The target is a bacterial Na+/phosphate symporter, possibly just one domain of it.

Target sequence: MSVLRELKTSLLDWEARVVLESLSREIQRLKDIAENSTDEDEAADAGNDCLEVVGLKERLETEAASVFGDQIKDFSRDEV

Starting nanobody (numbered sequentially, not by an antibody scheme): QVQLQESGGGLVQAGGSLRLSCKASGIALDLYSMTWYRQAPGKERELVALILPSDASFTVDSVKGRFTISRDNVQNTVYLEMNNLKPEDTAVYYCNAKDSETKKRYWGQGTQVTVSS

This is the structural model for those sequences.
Amino acid sequence: MSVLRELKTSLLDWEARVVLESLSREIQRLKDIAENSTDEDEAADAGNDCLEVVGLKERLETEAASVFGDQIKDFSRDEV
Amino acid sequence: QVQLQESGGGLVQAGGSLRLSCKASGIALDLYSMTWYRQAPGKERELVALILPSDASFTVDSVKGRFTISRDNVQNTVYLEMNNLKPEDTAVYYCNAKDSETKKRYWGQGTQVTVSS
Repeated sequence: MSVLRELKTSLLDWEARVVLESLSREIQRLKDIAENSTDEDEAADAGNDCLEVVGLKERLETEAASVFGDQIKDFSRDEV
Repeated sequence: QVQLQESGGGLVQAGGSLRLSCKASGIALDLYSMTWYRQAPGKERELVALILPSDASFTVDSVKGRFTISRDNVQNTVYLEMNNLKPEDTAVYYCNAKDSETKKRYWGQGTQVTVSS
């Protein structure tokens, strides 16, 4: 059984925006692999990873919005 | 022995609906990522939808809004609810389970879906 450890840190508004934008790009990259790869394992693994990164982004958006206001959220849609 | 059994396929008119089931035995679904694939005649097998142990789910753009993957851990069954079916959805649909620890994959035998225009 693995022991889960957590990193605790603080982010400024602009740092949170950079992280959220980077997660959006990673989500799109993983979605493209899941939809277009002819390697069944690669496609499924990318879909799995995409969902995990979506969950991370949603949690960070919720936390960032509680501190900086809803305008911190990305206007482009990350649909999976 | 792990076994996956798909059911619910058949012939349906365009615009119709079907619900596919994938019943599992030998595994508890809450430890597995479950995936539906399909293979149309003359084409490679392609990902359609997947669902994580957390119930987070992903569907490909070509079926988004029309297909929904879900899981019932009590029945140990994964579903693919297919609405507004189109002739291009005609394929054999396969259920797949992947153990996140061992990385081993298990496949069902497939169920045929045929959508007439």

All structures and binding effects described here were computed, not measured.

## Variant 1

The replacements in the binder were S33->Y in CDR1, and L50->F and T59->F in CDR2. S33 had hydrogen-bonded to the target's N48, L50 had rested against its G47, N48 and L51, and T59 had only grazed its E35.

The variant was predicted to bind more weakly, and the start remained the working design. No reliable bound structure emerged. The aromatic rings may have crowded the target's helix, though none could be blamed individually.

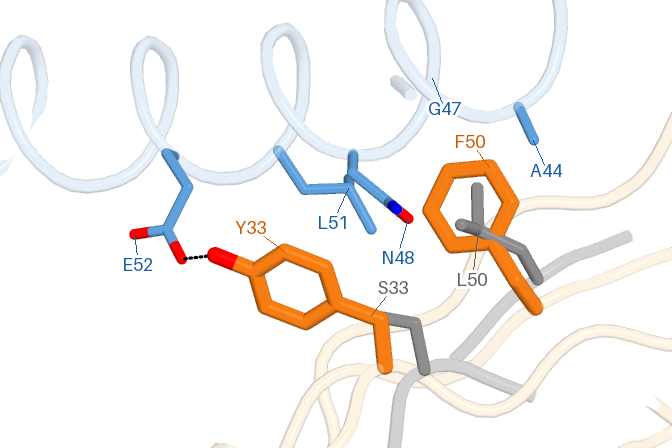
L50->F and S33->Y near target G47, N48 and L51, with old side chains gray, new ones orange and target residues blue. These views use one predicted model apiece and draw its polar contacts as dashes; the description keeps to bonds found in a majority of the models.

## Variant 2

This variant combined L50->S, L52->P and, in CDR3, R105->K. Both leucines had touched the target's N48 and L51, with L52 also reaching E52. R105 had formed salt bridges with target D41 and D45.

Computed binding went down, and the model could not place the binder with confidence. Serine and proline probably covered less of the helix than the leucines, while lysine kept the charge but lacked arginine's broad hydrogen-bonding group.

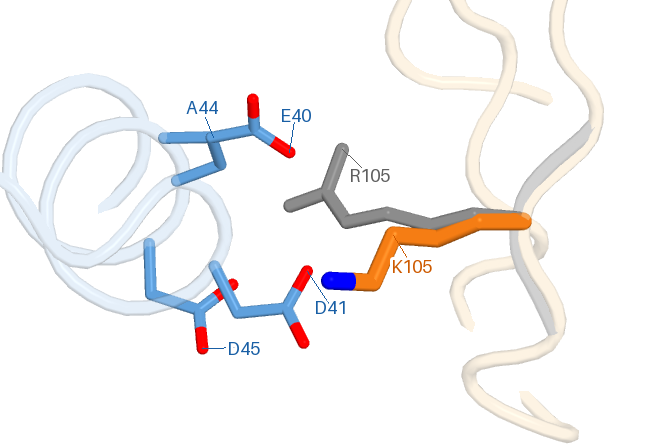
R105->K near target D41 and D45, overlaid on the earlier pose.

## Variant 3

Here F58->T in CDR2 came with R105->S. F58 had lain against target K31, A34 and L51, and R105 had paired with target D41 and D45.

The predicted effect was negative, again without a dependable pose. Losing either a large hydrophobic contact or a complementary charge could explain it.

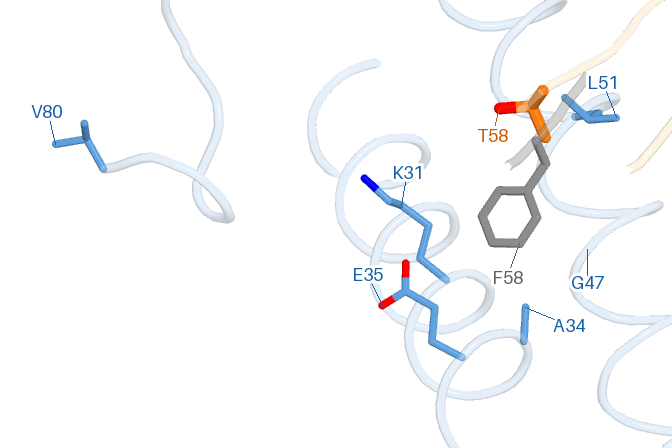
F58->T beside target K31, A34 and L51.

## Variant 4

Next came L52->H and, in CDR3, K98->R. L52 had contacted target N48, L51 and E52, while K98 had made a salt bridge to target D45.

The pair was predicted to bind more tightly and became the working design. H52 touched target L51 and E52 and hydrogen-bonded to the latter. R98 bridged target D41 and D45, while binder R105 let go of D45. Binder L50 also traded target L51 for A44. Histidine plausibly suited this partly polar spot, and arginine could span neighboring carboxylates, so either may have contributed.

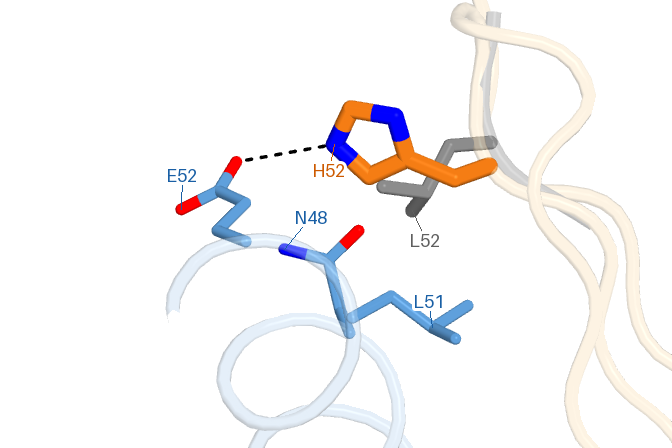
L52->H beside target N48, L51 and E52.

## Variant 5

The replacements were S57->T in CDR2 and S100->R in CDR3. S57 had only brushed target L51 and V80, and S100 had made no lasting contact.

Computed binding went up, and both were carried forward. T57 stayed peripheral, but R100 lay against target N48 and formed salt bridges with D49 and E52. Binder H52 shifted from target L51 to N48, and binder E44 picked up target T38. The arginine was the likelier contributor, since it brought positive charge to more of the helix's acidic face.

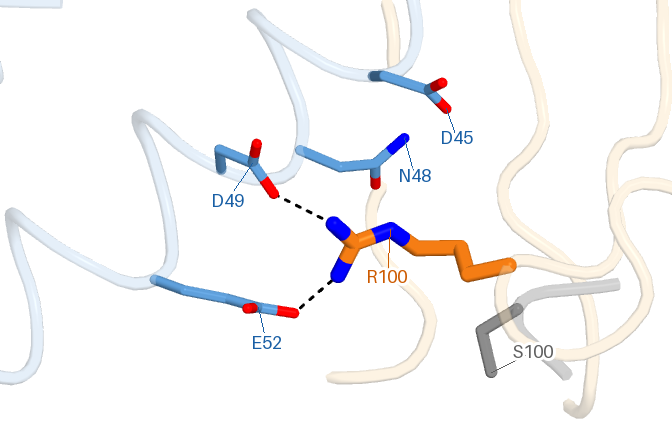
S100->R near target N48, D49 and E52.

## Variant 6

This variant introduced S33->I, D55->G in CDR2 and K104->E in CDR3. S33 had hydrogen-bonded to target N48, whereas D55 and K104 had no steady partners.

Together they were expected to help, and all entered the working design. I33 packed against target N48, which now hydrogen-bonded to binder H52 and lost contact with binder L50. Binder R98 and R100 both settled against target D45, with R100 giving up N48 and E52. G55 and E104 stayed out of contact. Isoleucine may have improved the local fit, but indirect effects of the other replacements could not be excluded.

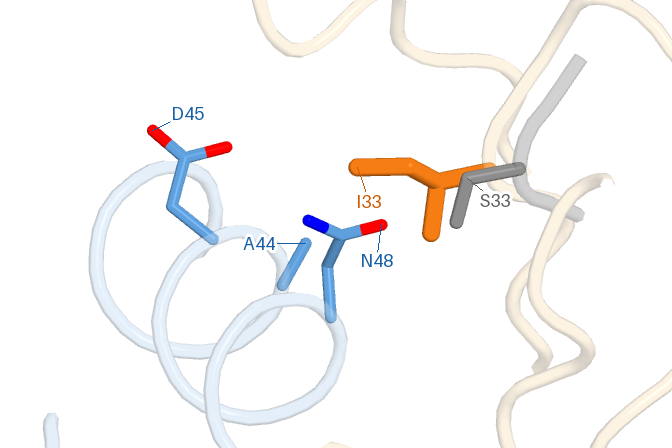
S33->I beside target A44, D45 and N48.

## Variant 7

T57->I was paired with F58->M. T57 had skimmed target L51, while F58 by now covered target K31, A34, E35, C50, L51 and V80.

The pair was predicted to be harmless, with no clear gain, so the working design was kept. I57 remained marginal. M58 preserved most of the ring's contacts, exchanging target E35 for G47, which suggested that a long, flexible hydrophobic side chain could stand in for phenylalanine.

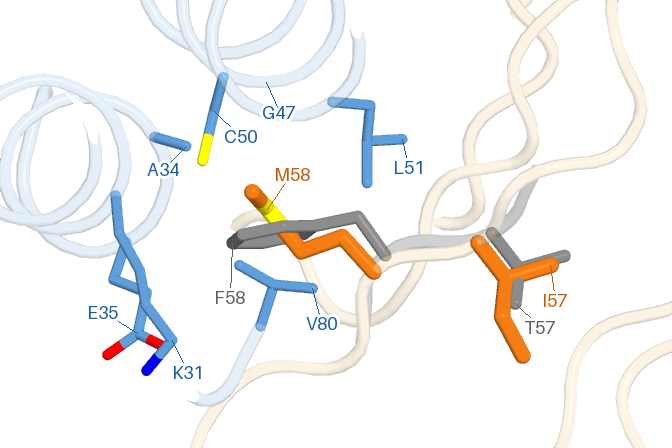
F58->M and T57->I near target K31, A34, C50, L51 and V80.

## Variant 8

The next pair was F58->V and R100->E. F58 had filled the patch around target A34, C50 and L51, and R100 had formed salt bridges with target D45 and D49.

The predicted effect was strongly negative, and no trustworthy pose was found. Valine was probably too short for the patch, and glutamate would face like charges, but the two effects could not be separated.

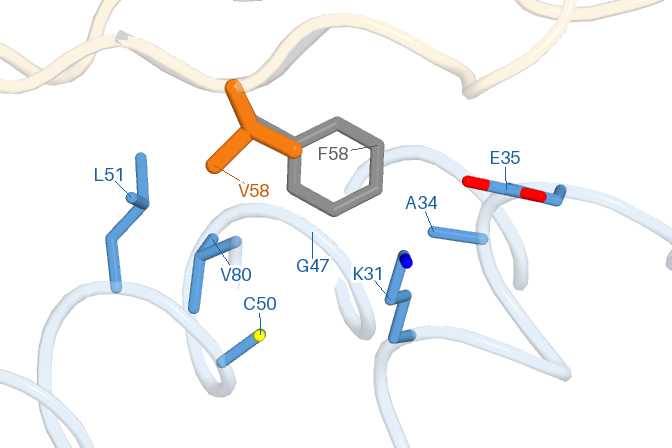
F58->V near target A34, C50 and L51, overlaid on the earlier pose.

## Variant 9

Here T57->V accompanied R100->H. T57 had been at the fringe of target L51, and R100 had paired with target D45 and D49.

This variant was predicted to bind more weakly and was dropped. V57 changed little. H100 hydrogen-bonded to target D45, N48 and D49 but formed no salt bridges, and binder R98 no longer packed against D45. A mostly neutral histidine apparently could not make up for arginine's charge.

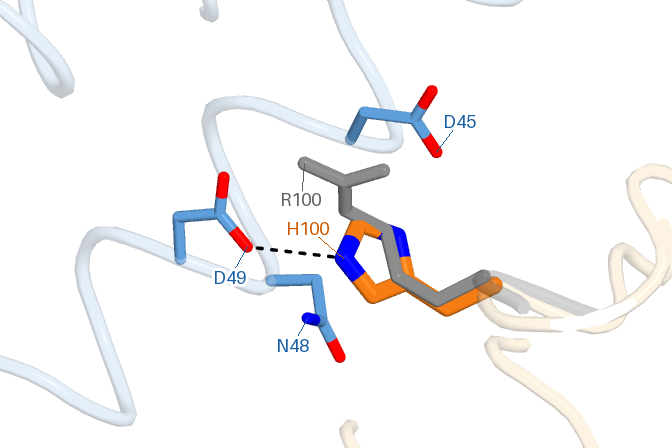
R100->H beside target D45, N48 and D49.

## Variant 10

The replacements were L50->E, P53->E in CDR2, and R105->M. L50 had sat against target A44 and G47, P53 had grazed target N48, and R105 had held a salt bridge to target D41.

Computed binding fell sharply, leaving no credible pose. Every replacement made the binder more negative opposite an acidic surface, so repulsion was a likely cause. Burying a carboxylate at position 50 may have added to it.

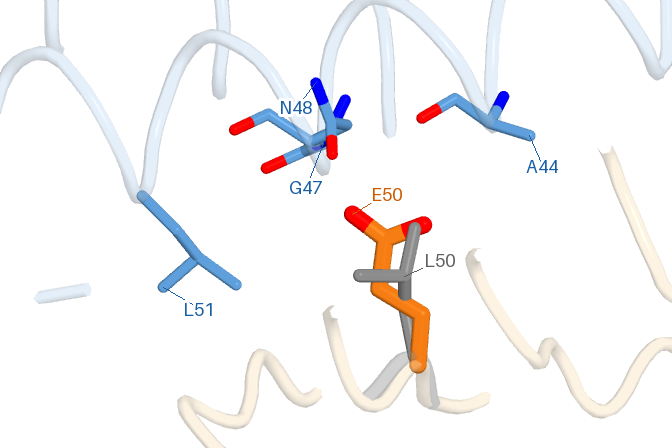
L50->E near target A44 and G47, overlaid on the earlier pose.

## Variant 11

H52->Y was tried with R100->H. H52 had packed against and hydrogen-bonded to target N48 and E52, while R100 had engaged target D45 and D49.

The combination was expected to hurt badly, and its placement was uncertain. R100->H had come with a smaller loss in variant 9, which cast suspicion on the tyrosine. Its longer ring may not have fitted histidine's hydrogen-bonding geometry.

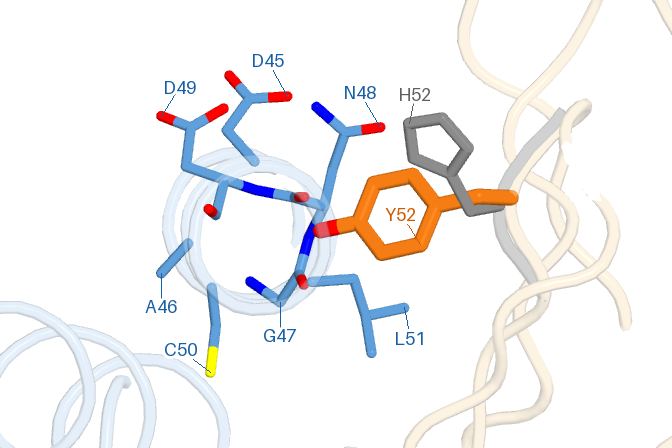
H52->Y near target N48 and L51, overlaid on the earlier pose.

## Variant 12

This variant carried L50->K, T59->D and R105->T. L50 had covered target A44 and G47, T59 had brushed target E35, and R105 had paired with target D41.

It was predicted to bind much more weakly. K50 left target A44, touching G47 and L51 and hydrogen-bonding to N48. D59 barely reached target K31 and E35, and T105 lost its partner. Binder Y37 and E44 also released target E40 and T38. Loosening of that end of the interface, perhaps with the cost of burying lysine, seemingly outweighed a regained salt bridge from binder R100 to target E52.

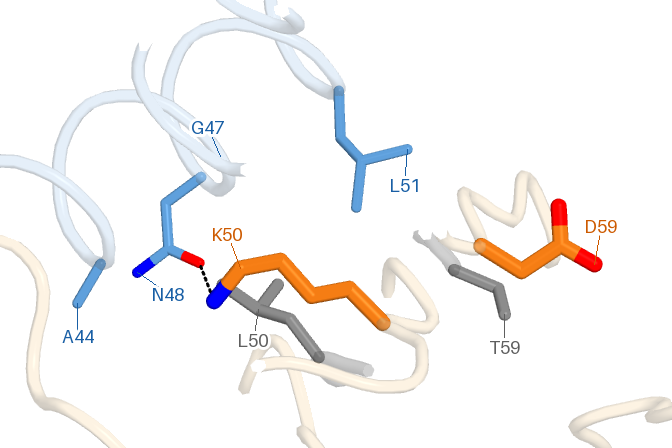
L50->K and T59->D, shown with target A44, G47, N48 and L51.

## Variant 13

T35->F in CDR1 was combined with L50->F and R100->I. T35 had lightly touched target A44, L50 had packed against A44 and G47, and R100 had paired with target D45 and D49.

The set was predicted to be very harmful, and no convincing complex was obtained. Alanine and glycine let a binder approach the helix closely, probably leaving little room for added rings. Isoleucine also removed the charge at position 100.

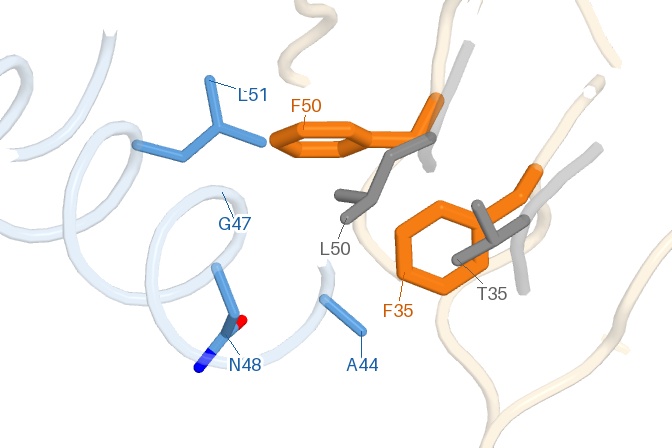
L50->F and T35->F near target A44 and G47.

## Variant 14

Here T57->V came with R100->F. T57 had only just reached target L51, and R100 had made salt bridges to target D45 and D49.

Computed binding went far down. V57 stayed peripheral, and F100 packed only against target N48. Binder H52 lost its packing against target N48 and E52, and binder F58 lost target E35. Since variant 9 shared V57, phenylalanine was predicted to be worse than histidine at position 100, probably because it offered the carboxylates neither charge nor hydrogen bonds.

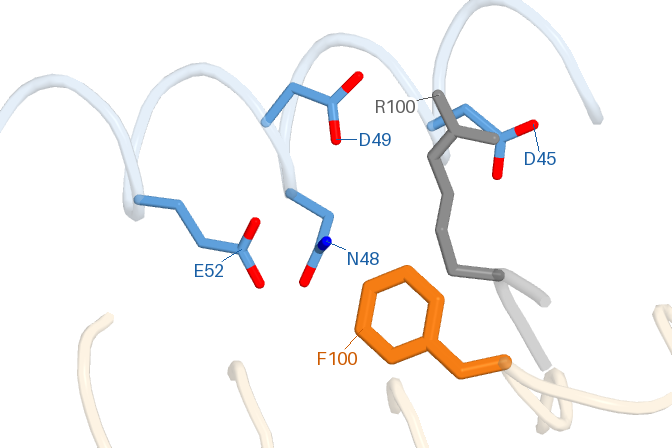
R100->F beside target D45, N48, D49 and E52.

## Variant 15

P53->G was paired with R100->F. P53 had made glancing contact with target N48, and R100 had been anchored on target D45 and D49.

The predicted effect was strongly negative. G53 had no stable contact, and F100 merely skimmed target N48. Binder H52 lost its hold on N48, and binder R98 its packing against target D45. The resemblance to variant 14 pointed to the missing arginine, although glycine may also have loosened CDR2.

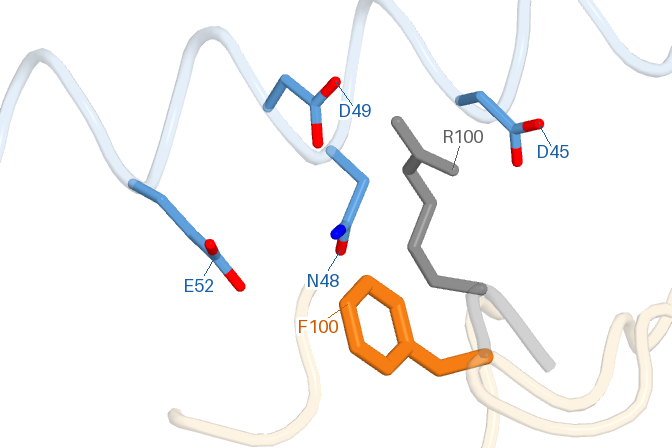
R100->F shown with target D45, N48 and D49.

## Variant 16

The replacements were L50->Y and F58->W. L50 had fitted against target A44 and G47, and F58 had spanned the patch that includes target A34, C50, L51 and V80.

The pair was expected to hurt considerably, and the model found no reliable arrangement. Enlarging both side chains may have overfilled the space against the target, though either alone could have been responsible.

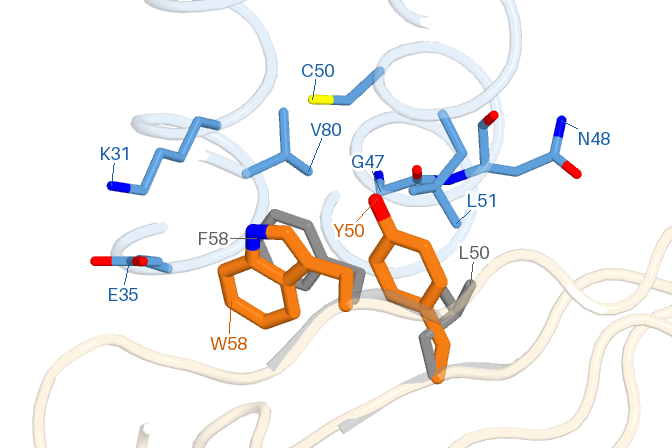
F58->W and L50->Y near target G47, C50 and L51, overlaid on the earlier pose.

## The resulting design

The best design overall was variant 6, which carried S33->I, L52->H, D55->G, S57->T, K98->R, S100->R and K104->E. It was predicted to bind much more tightly than the start, with moderate confidence in the modelled interface.

Final sequence: QVQLQESGGGLVQAGGSLRLSCKASGIALDLYIMTWYRQAPGKERELVALIHPSGATFTVDSVKGRFTISRDNVQNTVYLEMNNLKPEDTAVYYCNARDRETKERYWGQGTQVTVSS

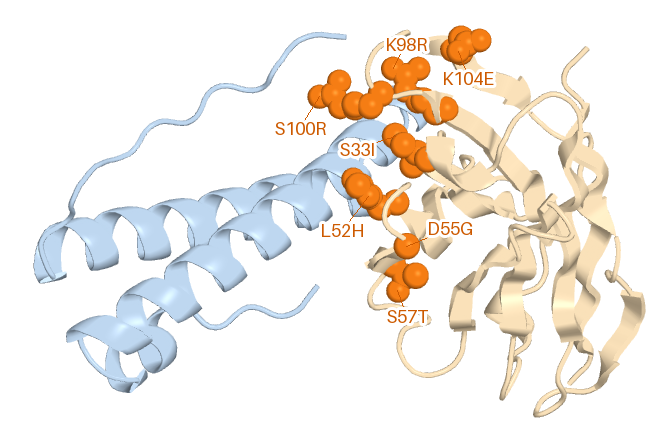
The final complex, with the target pale blue, the binder pale orange and side chains that differ from the start as orange spheres.

## What the predictions favor

The predictions favored positive charge along the target's acidic helix, with binder R98 facing target D41 and D45, R100 facing D45 and D49, and R105 facing D41. Position 100 had the strongest support, as every variant that removed its arginine lost predicted binding.

In CDR2, they favored leucine at position 50 against target A44 and G47, and histidine at 52 to hydrogen-bond with target N48 and E52, with binder I33 packing alongside on N48. Position 58 suited phenylalanine or methionine over the patch around target A34, C50 and L51, while 57 appeared tolerant. The binder's framework also contributed, though it was never varied: Y37, R45 and W107 met target E40, and V60 and D61 met target E35, with D61 also pairing with K31.

The predictions argued against removing the CDR3 arginines, adding acids opposite the target's carboxylates, putting aromatic, charged or very small residues at 50, using proline or tyrosine at 52, and using short side chains or tryptophan at 58. Because replacements always came in groups, these preferences remain inferences.